The target was a leucine-rich repeat protein from a Planctomycetaceae bacterium, possibly a single domain of it. Its site ran across the repeat strands, from a hydrophobic patch bordered by charged residues to a loop with exposed backbone and an acidic C-terminal tail.

Target sequence: MTAVLLKGSRVGDETVATLHETPNIEALDLSDTLVTDESLQIIGGMAQLRILFLDRSNVSGVDLSDLGKLTRLQYLGVTVLGLTEDARAELQRQLPEVSISDD

Starting antibody Fv, numbered sequentially along each chain: VH: QVQLQQSGAELVKPGASVKLSCKASGYDFALNYMQWVKQRPGQGLEWIGEIRFFFGSTNYNQKFKGKATLTVDTSSSTAYMQLSSLTSEDSAVYYCANMKYENNYWGQGTTLTVSS VL: DVVMTQTPLSLPVSLGDQASISCRSSQSLLNGDGRNYVHWYLQKPGQSPKLLIYKSSNRASGVPDRFSGSGSGTDFTLKISRVEAEDLGVYFCSQSFGSQVTFGGGTKLEIK

Structure prediction before any mutation:
Amino acid sequence: MTAVLLKGSRVGDETVATLHETPNIEALDLSDTLVTDESLQIIGGMAQLRILFLDRSNVSGVDLSDLGKLTRLQYLGVTVLGLTEDARAELQRQLPEVSISDD
Amino acid sequence: QVQLQQSGAELVKPGASVKLSCKASGYDFALNYMQWVKQRPGQGLEWIGEIRFFFGSTNYNQKFKGKATLTVDTSSSTAYMQLSSLTSEDSAVYYCANMKYENNYWGQGTTLTVSS
Amino acid sequence: DVVMTQTPLSLPVSLGDQASISCRSSQSLLNGDGRNYVHWYLQKPGQSPKLLIYKSSNRASGVPDRFSGSGSGTDFTLKISRVEAEDLGVYFCSQSFGSQVTFGGGTKLEIK
């Protein structure tokens, strides 16, 4: 299992952009980063991703549909992300087995 | 059913180290973390820090950096906290906890007494 | 660091009284989605803390409706409409908005 821990205040979308060349990432922690919605398309292409944390990042909780392509995703952390009811419901419909955590 | 079972009371000398344990049962380790809280007699609660089981990554209260070291053994579902360079200020009840609103669990507490 | 200032430190009551406990944070705990990441706990003598209210106003499972939480931003209140003997103990507020959890100093609810 390939796990990438990028947790920290200096990590942003430019760092995530470098990951598109790392094909086997299974776990990614972007908690407390500057990552925004601009990274969601790249993250959505990480087909092996099983675990994703976005807690307290700059990703808005309005539209996470790019993550709907992550068919292996088991766990999604969204604490203090502002995930809307509509966005949660849509993502859960796309990924019925994912555990979505806002604590 | 989830249970957090903490190790027994400790009596130690100043300057020593101690390692407290918290065994979890019924936990999903992929999303779970363990938090640690200090409570001195008759006083409030101080958050020490947390550790995510899967990554082993930690987040410490600045006050406890250098004092507390959090680790996990995923094969035994056990979290550990080592407290170093003990003083009488470290005498307290220590809780392990997961403070998620849907899965809010606390251990029974471990009493640490640093003898003077 | 988010500082949580809790008042009063001690709240003597008679059974059946209404009780009100205040918690003020050093910075806003309101997320842009309208959620406030403030929680309330009760610790009875000899026990671990127990969650009462989460995200400012939501009662945890099994918590009687005489407990209510309110407030937004920096000022939060826990109310007990009619205090019962089982409600006695120390109440703590906490915040989970930042990456670190902090607690208020506690309020001891006790018989006059």
């Amino acid at each position: 299992m390939t796990a990438v821990l990028l947790k920290g205040s200096r990590v942003g979308d430019e760092t995530v952009a470098t990951l598109h060349e790392t094909p086997n990432i299974e776990a990614l922690d972007l908690s407390d980063t500057l990552v925004t919605d601009e990274s969601l398309q790249i993250i959505g292409g990480m087909a092996q991703l099983r675990i994703l944390f976005l807690d307290r990042s700059n990703v808005s909780g309005v539209d996470l549909s790019d993550l709907g392509k992550l068919t292996r995703l088991q766990y999604l952390g969204v604490t203090v992300l502002g995930l809307t009811e509509d966005a949660r419901a849509e993502l859960q419909r796309q990924l019925p087995e994912v555990s979505i955590s806002d604590d | 059913q989830v249970q957090l079972q903490q190790s027994g009371a400790e009596l130690v000398k100043p300057g020593a180290s101690v390692k407290l344990s918290c065994k979890a049962s019924g936990y999903d380790f992929a999303l779970n973390y363990m938090q640690w809280v200090k409570q001195r007699p008759g006083q409030g609660l101080e958050w020490i820090g947390e550790i995510r089981f899967f990554f082993g990554s930690t987040n410490y209260n600045q006050k406890f950096k250098g004092k507390a070291t959090l680790t996990v053994d995923t094969s035994s579902s056990t979290a550990y906290m080592q407290l170093s360079s003990l003083t009488s200020e470290d005498s307290a009840v220590y809780y392990c906890a997961n403070m998620k609103y849907e899965n809010n669990y606390w251990g029974q507490g471990t009493t640490l007494t640093v003898s003077s | 660091d988010v500082v949580m200032t809790q008042t009063p430190l001690s709240l003597p009551v008679s059974l059946g009284d209404q009780a009100s406990i205040s918690c003020r944070s050093s910075q806003s705990l309101l997320n842009g989605d309208g959620r406030n990441y403030v929680h309330w706990y009760l610790q009875k003598p000899g026990q671990s803390p127990k969650l009462l209210i989460y995200k400012s106003s939501n009662r945890a499972s099994g918590v009687p409706d005489r407990f209510s939480g309110s407030g937004s931003g920096t000022d939060f209140t826990l109310k007990i409409s009619r205090v019962e003997a089982e409600d006695l103990g120390v109440y703590f507020c906490s915040q989970s908005f930042g990456s670190q959890v902090t607690f208020g100093g506690g309020t001891k609810l006790e018989i006059k």

The structures and binding effects described here came from prediction, and none was measured.

At the start, VH Phe54 and Phe55 covered the patch around target Leu5, Ala27, Ile51 and Phe53, while VH Arg52 paired with target Asp55. VL CDR1 faced the target's Val80–Leu83 loop and Asp102. Each variant was compared with the best design so far, the parent sequence.

## Variant 1

With VH p.Arg52Leu and VL p.Arg35Met, computed binding went down sharply. No reliable pose emerged. VH Arg52 had formed a salt bridge to target Asp55, and VL Arg35 one to Asp102. Neither hydrophobic replacement can pair with a carboxylate, a likely reason for the drop, though their shares were not separated.

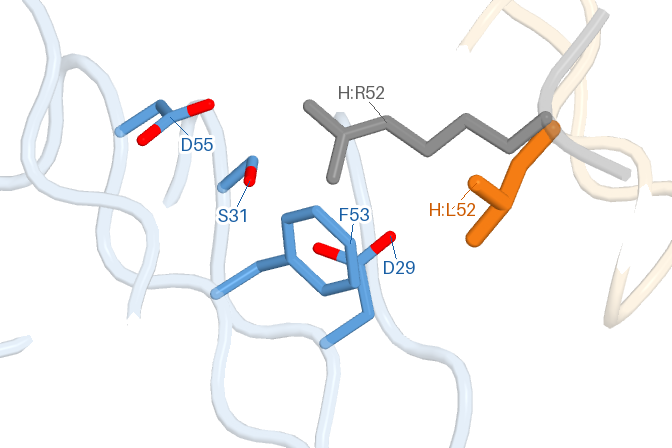
VH p.Arg52Leu by target Asp29, Phe53 and Asp55, with the old side chain gray, the new one orange and target residues blue. Dashes in these pictures mark polar contacts in a single prediction; the description keeps to bonds found in a majority of the models.

## Variant 2

VL p.Gly32Arg with VL p.Asp33Asn increased predicted affinity. In CDR1, Arg32 hydrogen-bonded to the target's Val59 backbone, where glycine had made no lasting contact. Asn33 still lay against target Gly82 but also bonded to the backbone there and at Ser60 and Leu81. Unlike aspartate, both new side chains donate hydrogen bonds, which plausibly suited these exposed loops. The pair entered the parent sequence.

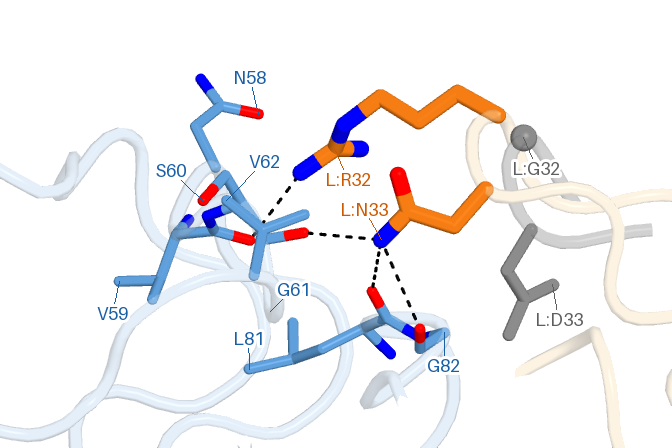
VL p.Gly32Arg and p.Asp33Asn among target Val59, Ser60, Leu81 and Gly82.

## Variant 3

The combination of VL p.Tyr37Met and VL p.Ser99Ala ranked far lower. The complex could not be placed with confidence. Tyr37 had rested on target Val80 and the acidic tail, hydrogen-bonding to Gly82 and Asp102, whereas Ser99 only grazed Arg56. Losing the ring and hydroxyl seemed the likelier cause.

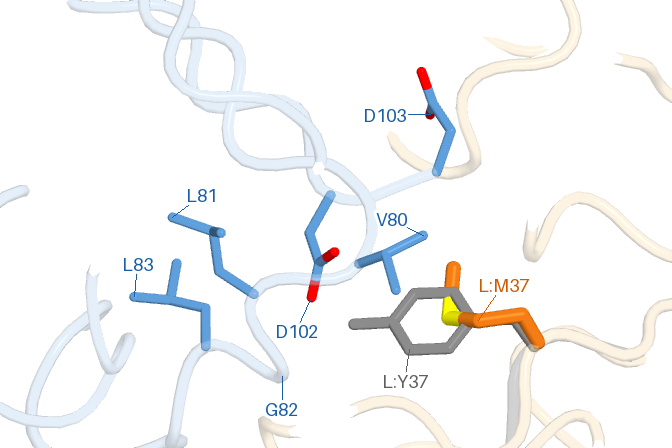
VL p.Tyr37Met, laid onto the parent's pose, near target Val80, Gly82 and Asp102.

## Variant 4

Together, VH p.Leu31Tyr, VH p.Glu102Arg and VL p.Asn31Leu left computed binding about unchanged. VH Tyr31 added contact with target Tyr75 and a hydrogen bond to Gln74. VH Arg102 exchanged a salt bridge with target Arg88 for a backbone bond to Asp103. VL Leu31 leaned on the Val80 loop without bonding to it, and nearby VL Asn33 lost its backbone partners. Gains and losses perhaps cancelled, and the parent sequence stayed.

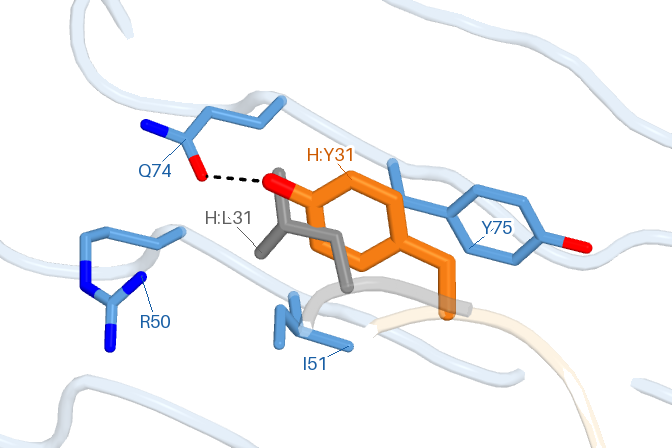
VH p.Leu31Tyr beside target Ile51, Gln74 and Tyr75.

## Variant 5

Predicted affinity decreased with VH p.Leu31Phe and VL p.Phe97Trp. Phe31 extended to target Tyr75, while Trp97 in CDR3 merely kept the contact with Val80. Elsewhere, hydrogen bonds from VH Tyr101 to target Asp103 and from VL Asn33 to Ser60 disappeared, suggesting that the added bulk disturbed the fit.

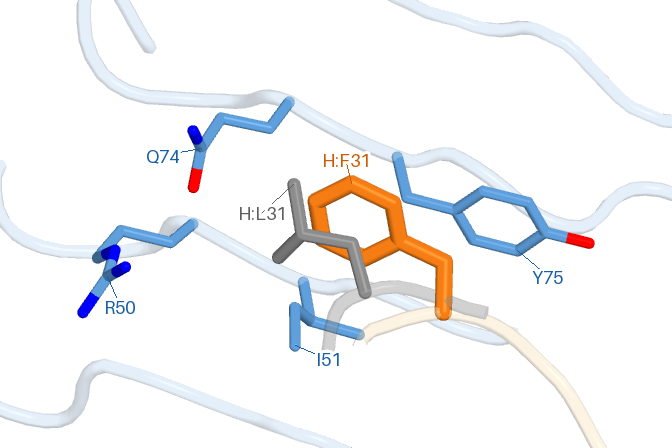
VH p.Leu31Phe next to target Ile51, Gln74 and Tyr75.

## Variant 6

A variant carrying VH p.Tyr101Ile, VL p.Tyr37Met and VL p.Phe97Leu ranked lower. Ile101 lost the tyrosine's contacts with target Arg88 and the tail, Leu97 left Val80, and Met37 retained only Asp103. The Fv shifted, breaking the salt bridge from VH Arg52 to target Asp55. The aromatic rings had presumably helped to seat it, although this time Met37 allowed a pose.

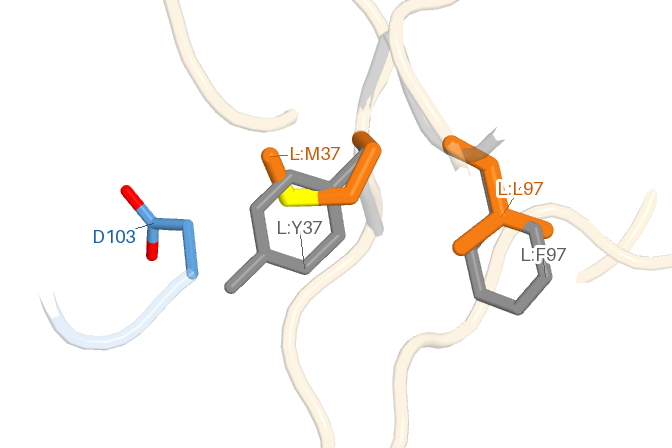
VL p.Tyr37Met and p.Phe97Leu with target Asp103, the old binder laid onto the new pose.

## Variant 7

Pairing VH p.Tyr101Ile with VL p.Asn31Leu made little difference to predicted affinity. Ile101 gave up the bond to target Arg88 but kept its backbone bond to Asp103, which needs no ring. With Leu31, VL Asn33 again lost its earlier hydrogen bonds. New salt bridges, VH Glu50 to target Lys7 and VL Arg35 to Asp102, may have compensated. Neither substitution was kept.

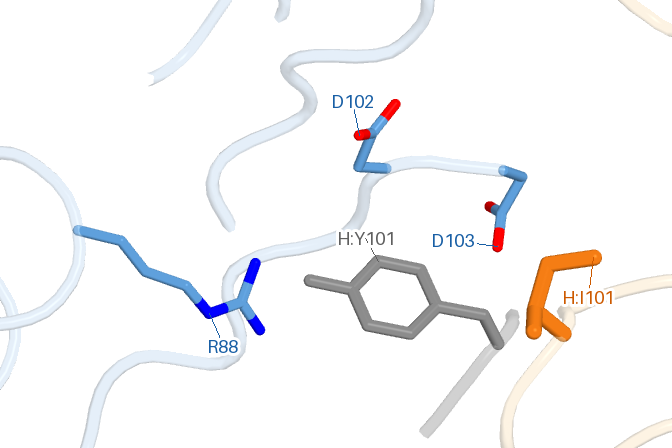
VH p.Tyr101Ile near target Arg88, Asp102 and Asp103.

## Variant 8

Computed binding went down with VH p.Asn32Asp, p.Phe55Leu and p.Tyr101Lys. Phe55 in CDR2 had spread from target Ala3 to Phe53, but leucine only brushed Ala3, Leu5 and Ala27. Asp32 lost a faint contact with target Tyr75, and Lys101, despite its complementary charge, scarcely reached Asp103. Any of these losses could have contributed.

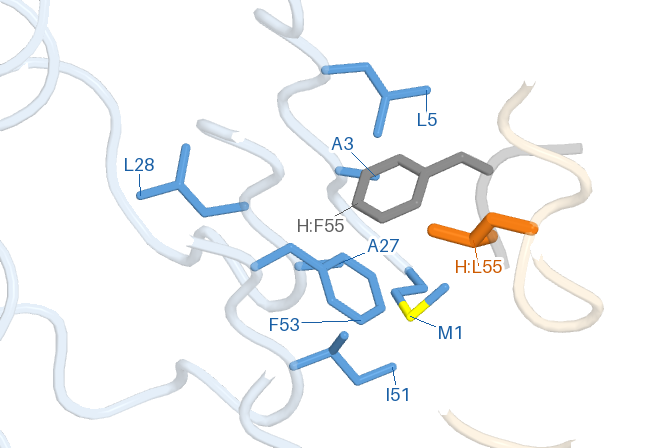
VH p.Phe55Leu over target Ala3, Leu5, Ala27 and Phe53.

## Variant 9

VH p.Arg52Tyr plus p.Phe54Lys brought a large decrease in predicted affinity. No dependable pose remained. Arg52 had engaged target Asp29, Ser31 and Asp55, while Phe54 covered Met1, Ala3, Ala27 and Ile51. Removing charge from an acidic cluster while adding it to a hydrophobic patch probably mismatched both.

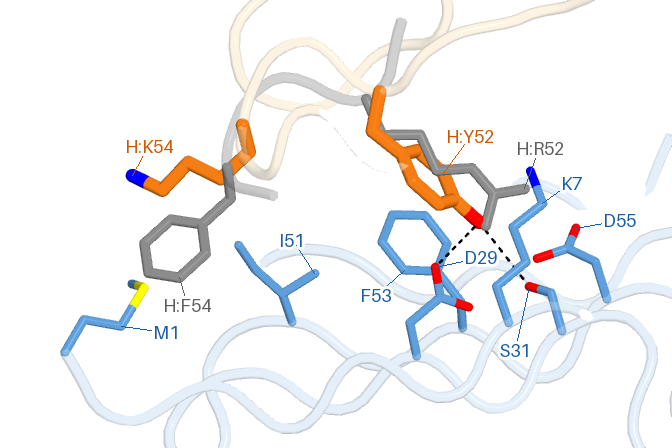
VH p.Arg52Tyr and p.Phe54Lys facing target Asp29, Ile51, Phe53 and Asp55.

## Variant 10

With VH p.Phe55Val, VL p.Gly98Val and VL p.Ser99Ala, the design ranked higher. Val55 covered just target Leu5 and Phe53, but nearby VH Ser57 now hydrogen-bonded to Asp29, and VH Thr58 and Asn59 to Lys7. The compact side chain may have let CDR2 settle differently. VL Ala99 nestled against target Arg56, which Val98 only skimmed. All three were carried forward, their individual effects unresolved.

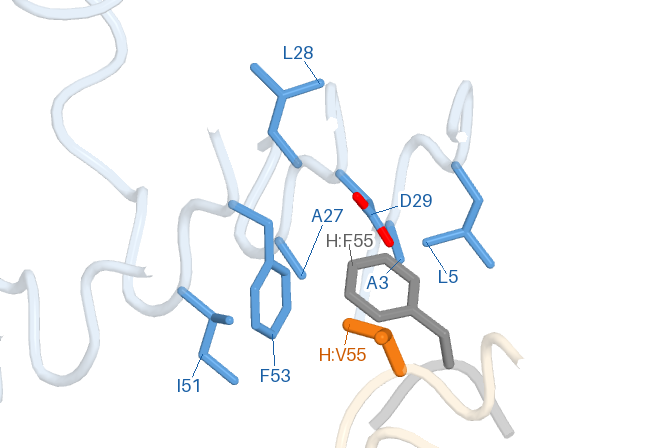
VH p.Phe55Val above target Leu5, Ala27 and Phe53.

## Variant 11

VH p.Phe54Ile and VL p.Phe97Leu sent computed binding steeply down. Ile54 kept target Ile51 but lost Met1, and Leu97 still met Val80. The new bonds to target Lys7 vanished, as did that from VL Tyr37 to Gly82. The rings may have braced the interface, but these modest changes did not fully explain so large a fall.

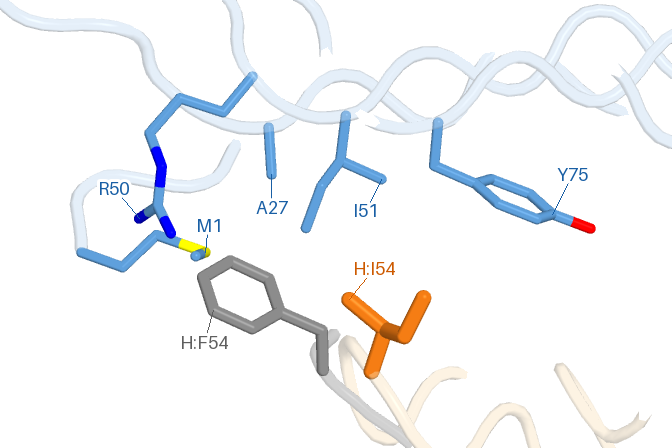
VH p.Phe54Ile near target Met1, Ala27 and Ile51.

## Variant 12

Predicted affinity decreased greatly with VH p.Glu50Ile, VL p.Asn31Thr and VL p.Tyr37Ile. Ile50 lost a marginal contact with target Arg56, and Thr31 no longer bonded to the Val80 backbone. Ile37 kept Val80 but, lacking a hydroxyl, could not bond to Gly82 or Asp102. VL Lys55 also lost its salt bridge to Asp102. Hydrophobic contact alone seemed insufficient here.

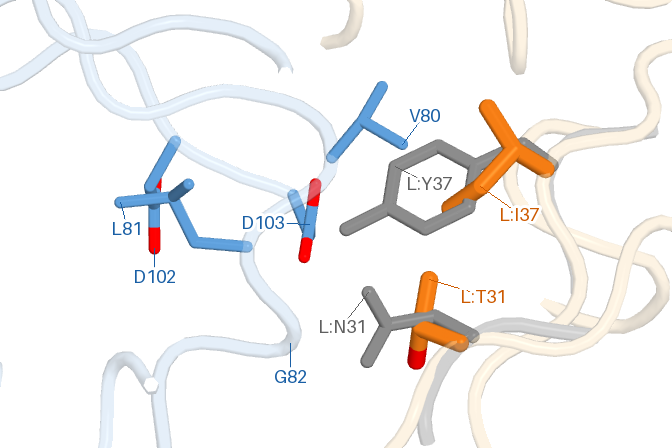
VL p.Tyr37Ile and p.Asn31Thr alongside target Val80, Gly82 and Asp102.

## Variant 13

Computed binding went up with VH p.Lys100Arg and p.Glu102Arg, both in CDR3. Glu102 had no stable partner in this parent, whereas Arg102 formed a salt bridge with target Asp102, and VH Tyr101 gained backbone-mediated bonds to the tail. Arg100 gave up lysine's contacts with target Tyr75 and Asp103, and both arginines approached Arg88. Attraction to the tail apparently outweighed that repulsion. Both joined the parent sequence.

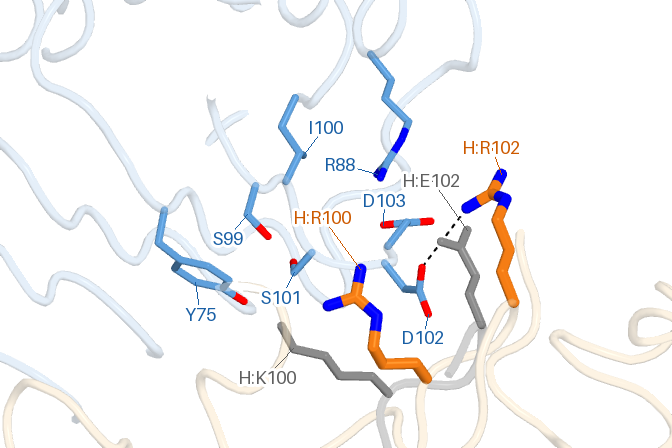
VH p.Lys100Arg and p.Glu102Arg among target Tyr75, Arg88, Asp102 and Asp103.

## Variant 14

VH p.Leu31Tyr with the reversion VH p.Val55Phe ranked lower. Position 31 held no lasting contact before or after. Phe55 added target Ala27, Asp29 and Phe53 to valine's contact with Leu5, yet VH Thr58 and Asn59 released Lys7. This mirrored variant 10, hinting that the ring's broader coverage came at the cost of those hydrogen bonds.

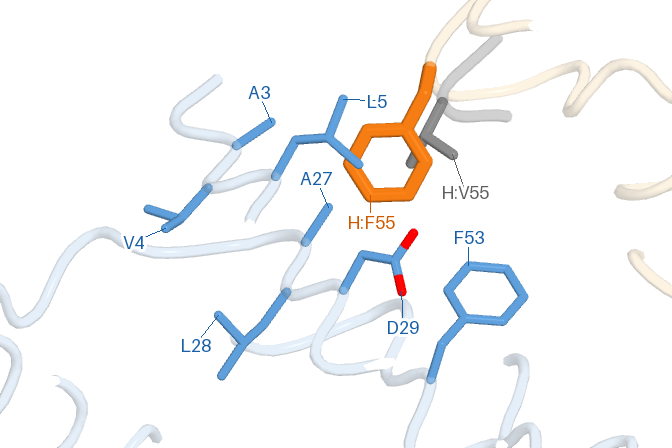
VH p.Val55Phe over target Leu5, Ala27, Asp29 and Phe53.

## Variant 15

Combining VH p.Leu31Tyr and p.Tyr101Ile decreased predicted affinity. Tyr31 reached target Gln74 and Tyr75, while Ile101 kept Asp102 but lost Asp103, and VH Asn59 parted from Lys7. Since each substitution had appeared in a neutral variant, their cost probably depended on context.

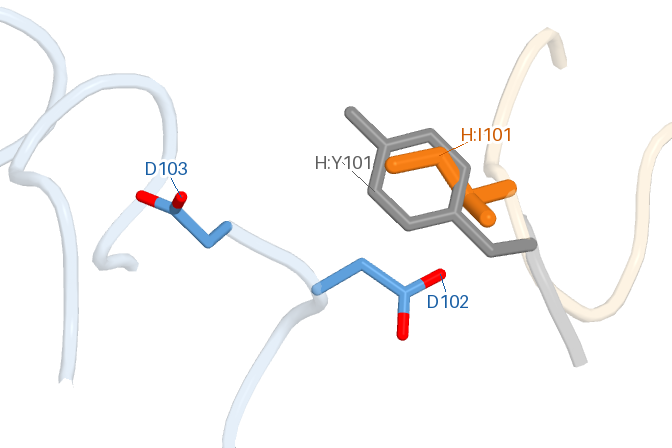
VH p.Tyr101Ile beside target Asp102 and Asp103.

## What the target favored

Variant 13 was the best overall, ranking far higher than the start with a confidently predicted interface. It carried VH p.Phe55Val, p.Lys100Arg and p.Glu102Arg, and VL p.Gly32Arg, p.Asp33Asn, p.Gly98Val and p.Ser99Ala.

Final sequence: VH: QVQLQQSGAELVKPGASVKLSCKASGYDFALNYMQWVKQRPGQGLEWIGEIRFFVGSTNYNQKFKGKATLTVDTSSSTAYMQLSSLTSEDSAVYYCANMRYRNNYWGQGTTLTVSS VL: DVVMTQTPLSLPVSLGDQASISCRSSQSLLNRNGRNYVHWYLQKPGQSPKLLIYKSSNRASGVPDRFSGSGSGTDFTLKISRVEAEDLGVYFCSQSFVAQVTFGGGTKLEIK

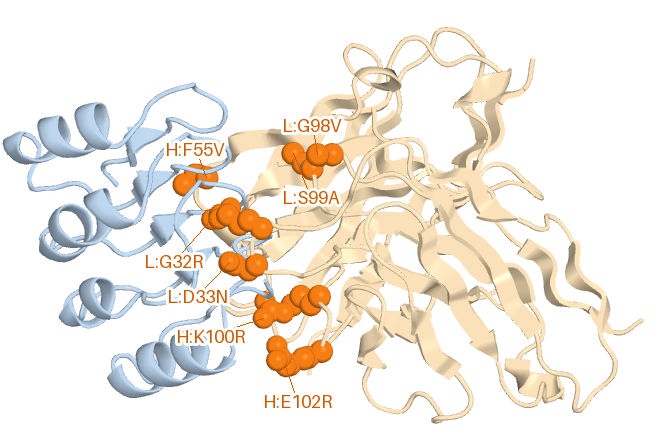
The final complex, with the target pale blue, the binder pale orange and side chains differing from the start as orange spheres.

Substitutions always came in groups, so preferences at single positions remain inferences. On the strands, the predictions favored VH Arg52 against target Asp29 and Asp55, an aromatic VH Phe54 on Ile51, and a compact VH Val55 on Leu5, with VH Thr58 and Asn59 bonding to Lys7.

Along the target's Val59–Ser60 and Val80–Gly82 loops, they favored hydrogen-bond donors, VL Arg32 and Asn33, with VL Phe97 resting on Val80 and VL Tyr37 linking that loop to the tail. The tail's Asp102 and Asp103 suited VH Tyr101 and positive partners, VH Arg102 and VL Lys55.

The predictions argued against removing the charge of VH Arg52, replacing VH Phe54, VL Tyr37 or VL Phe97, and enlarging VH Leu31. Extra hydrophobic contact brought no computed gain when hydrogen bonds were lost with it.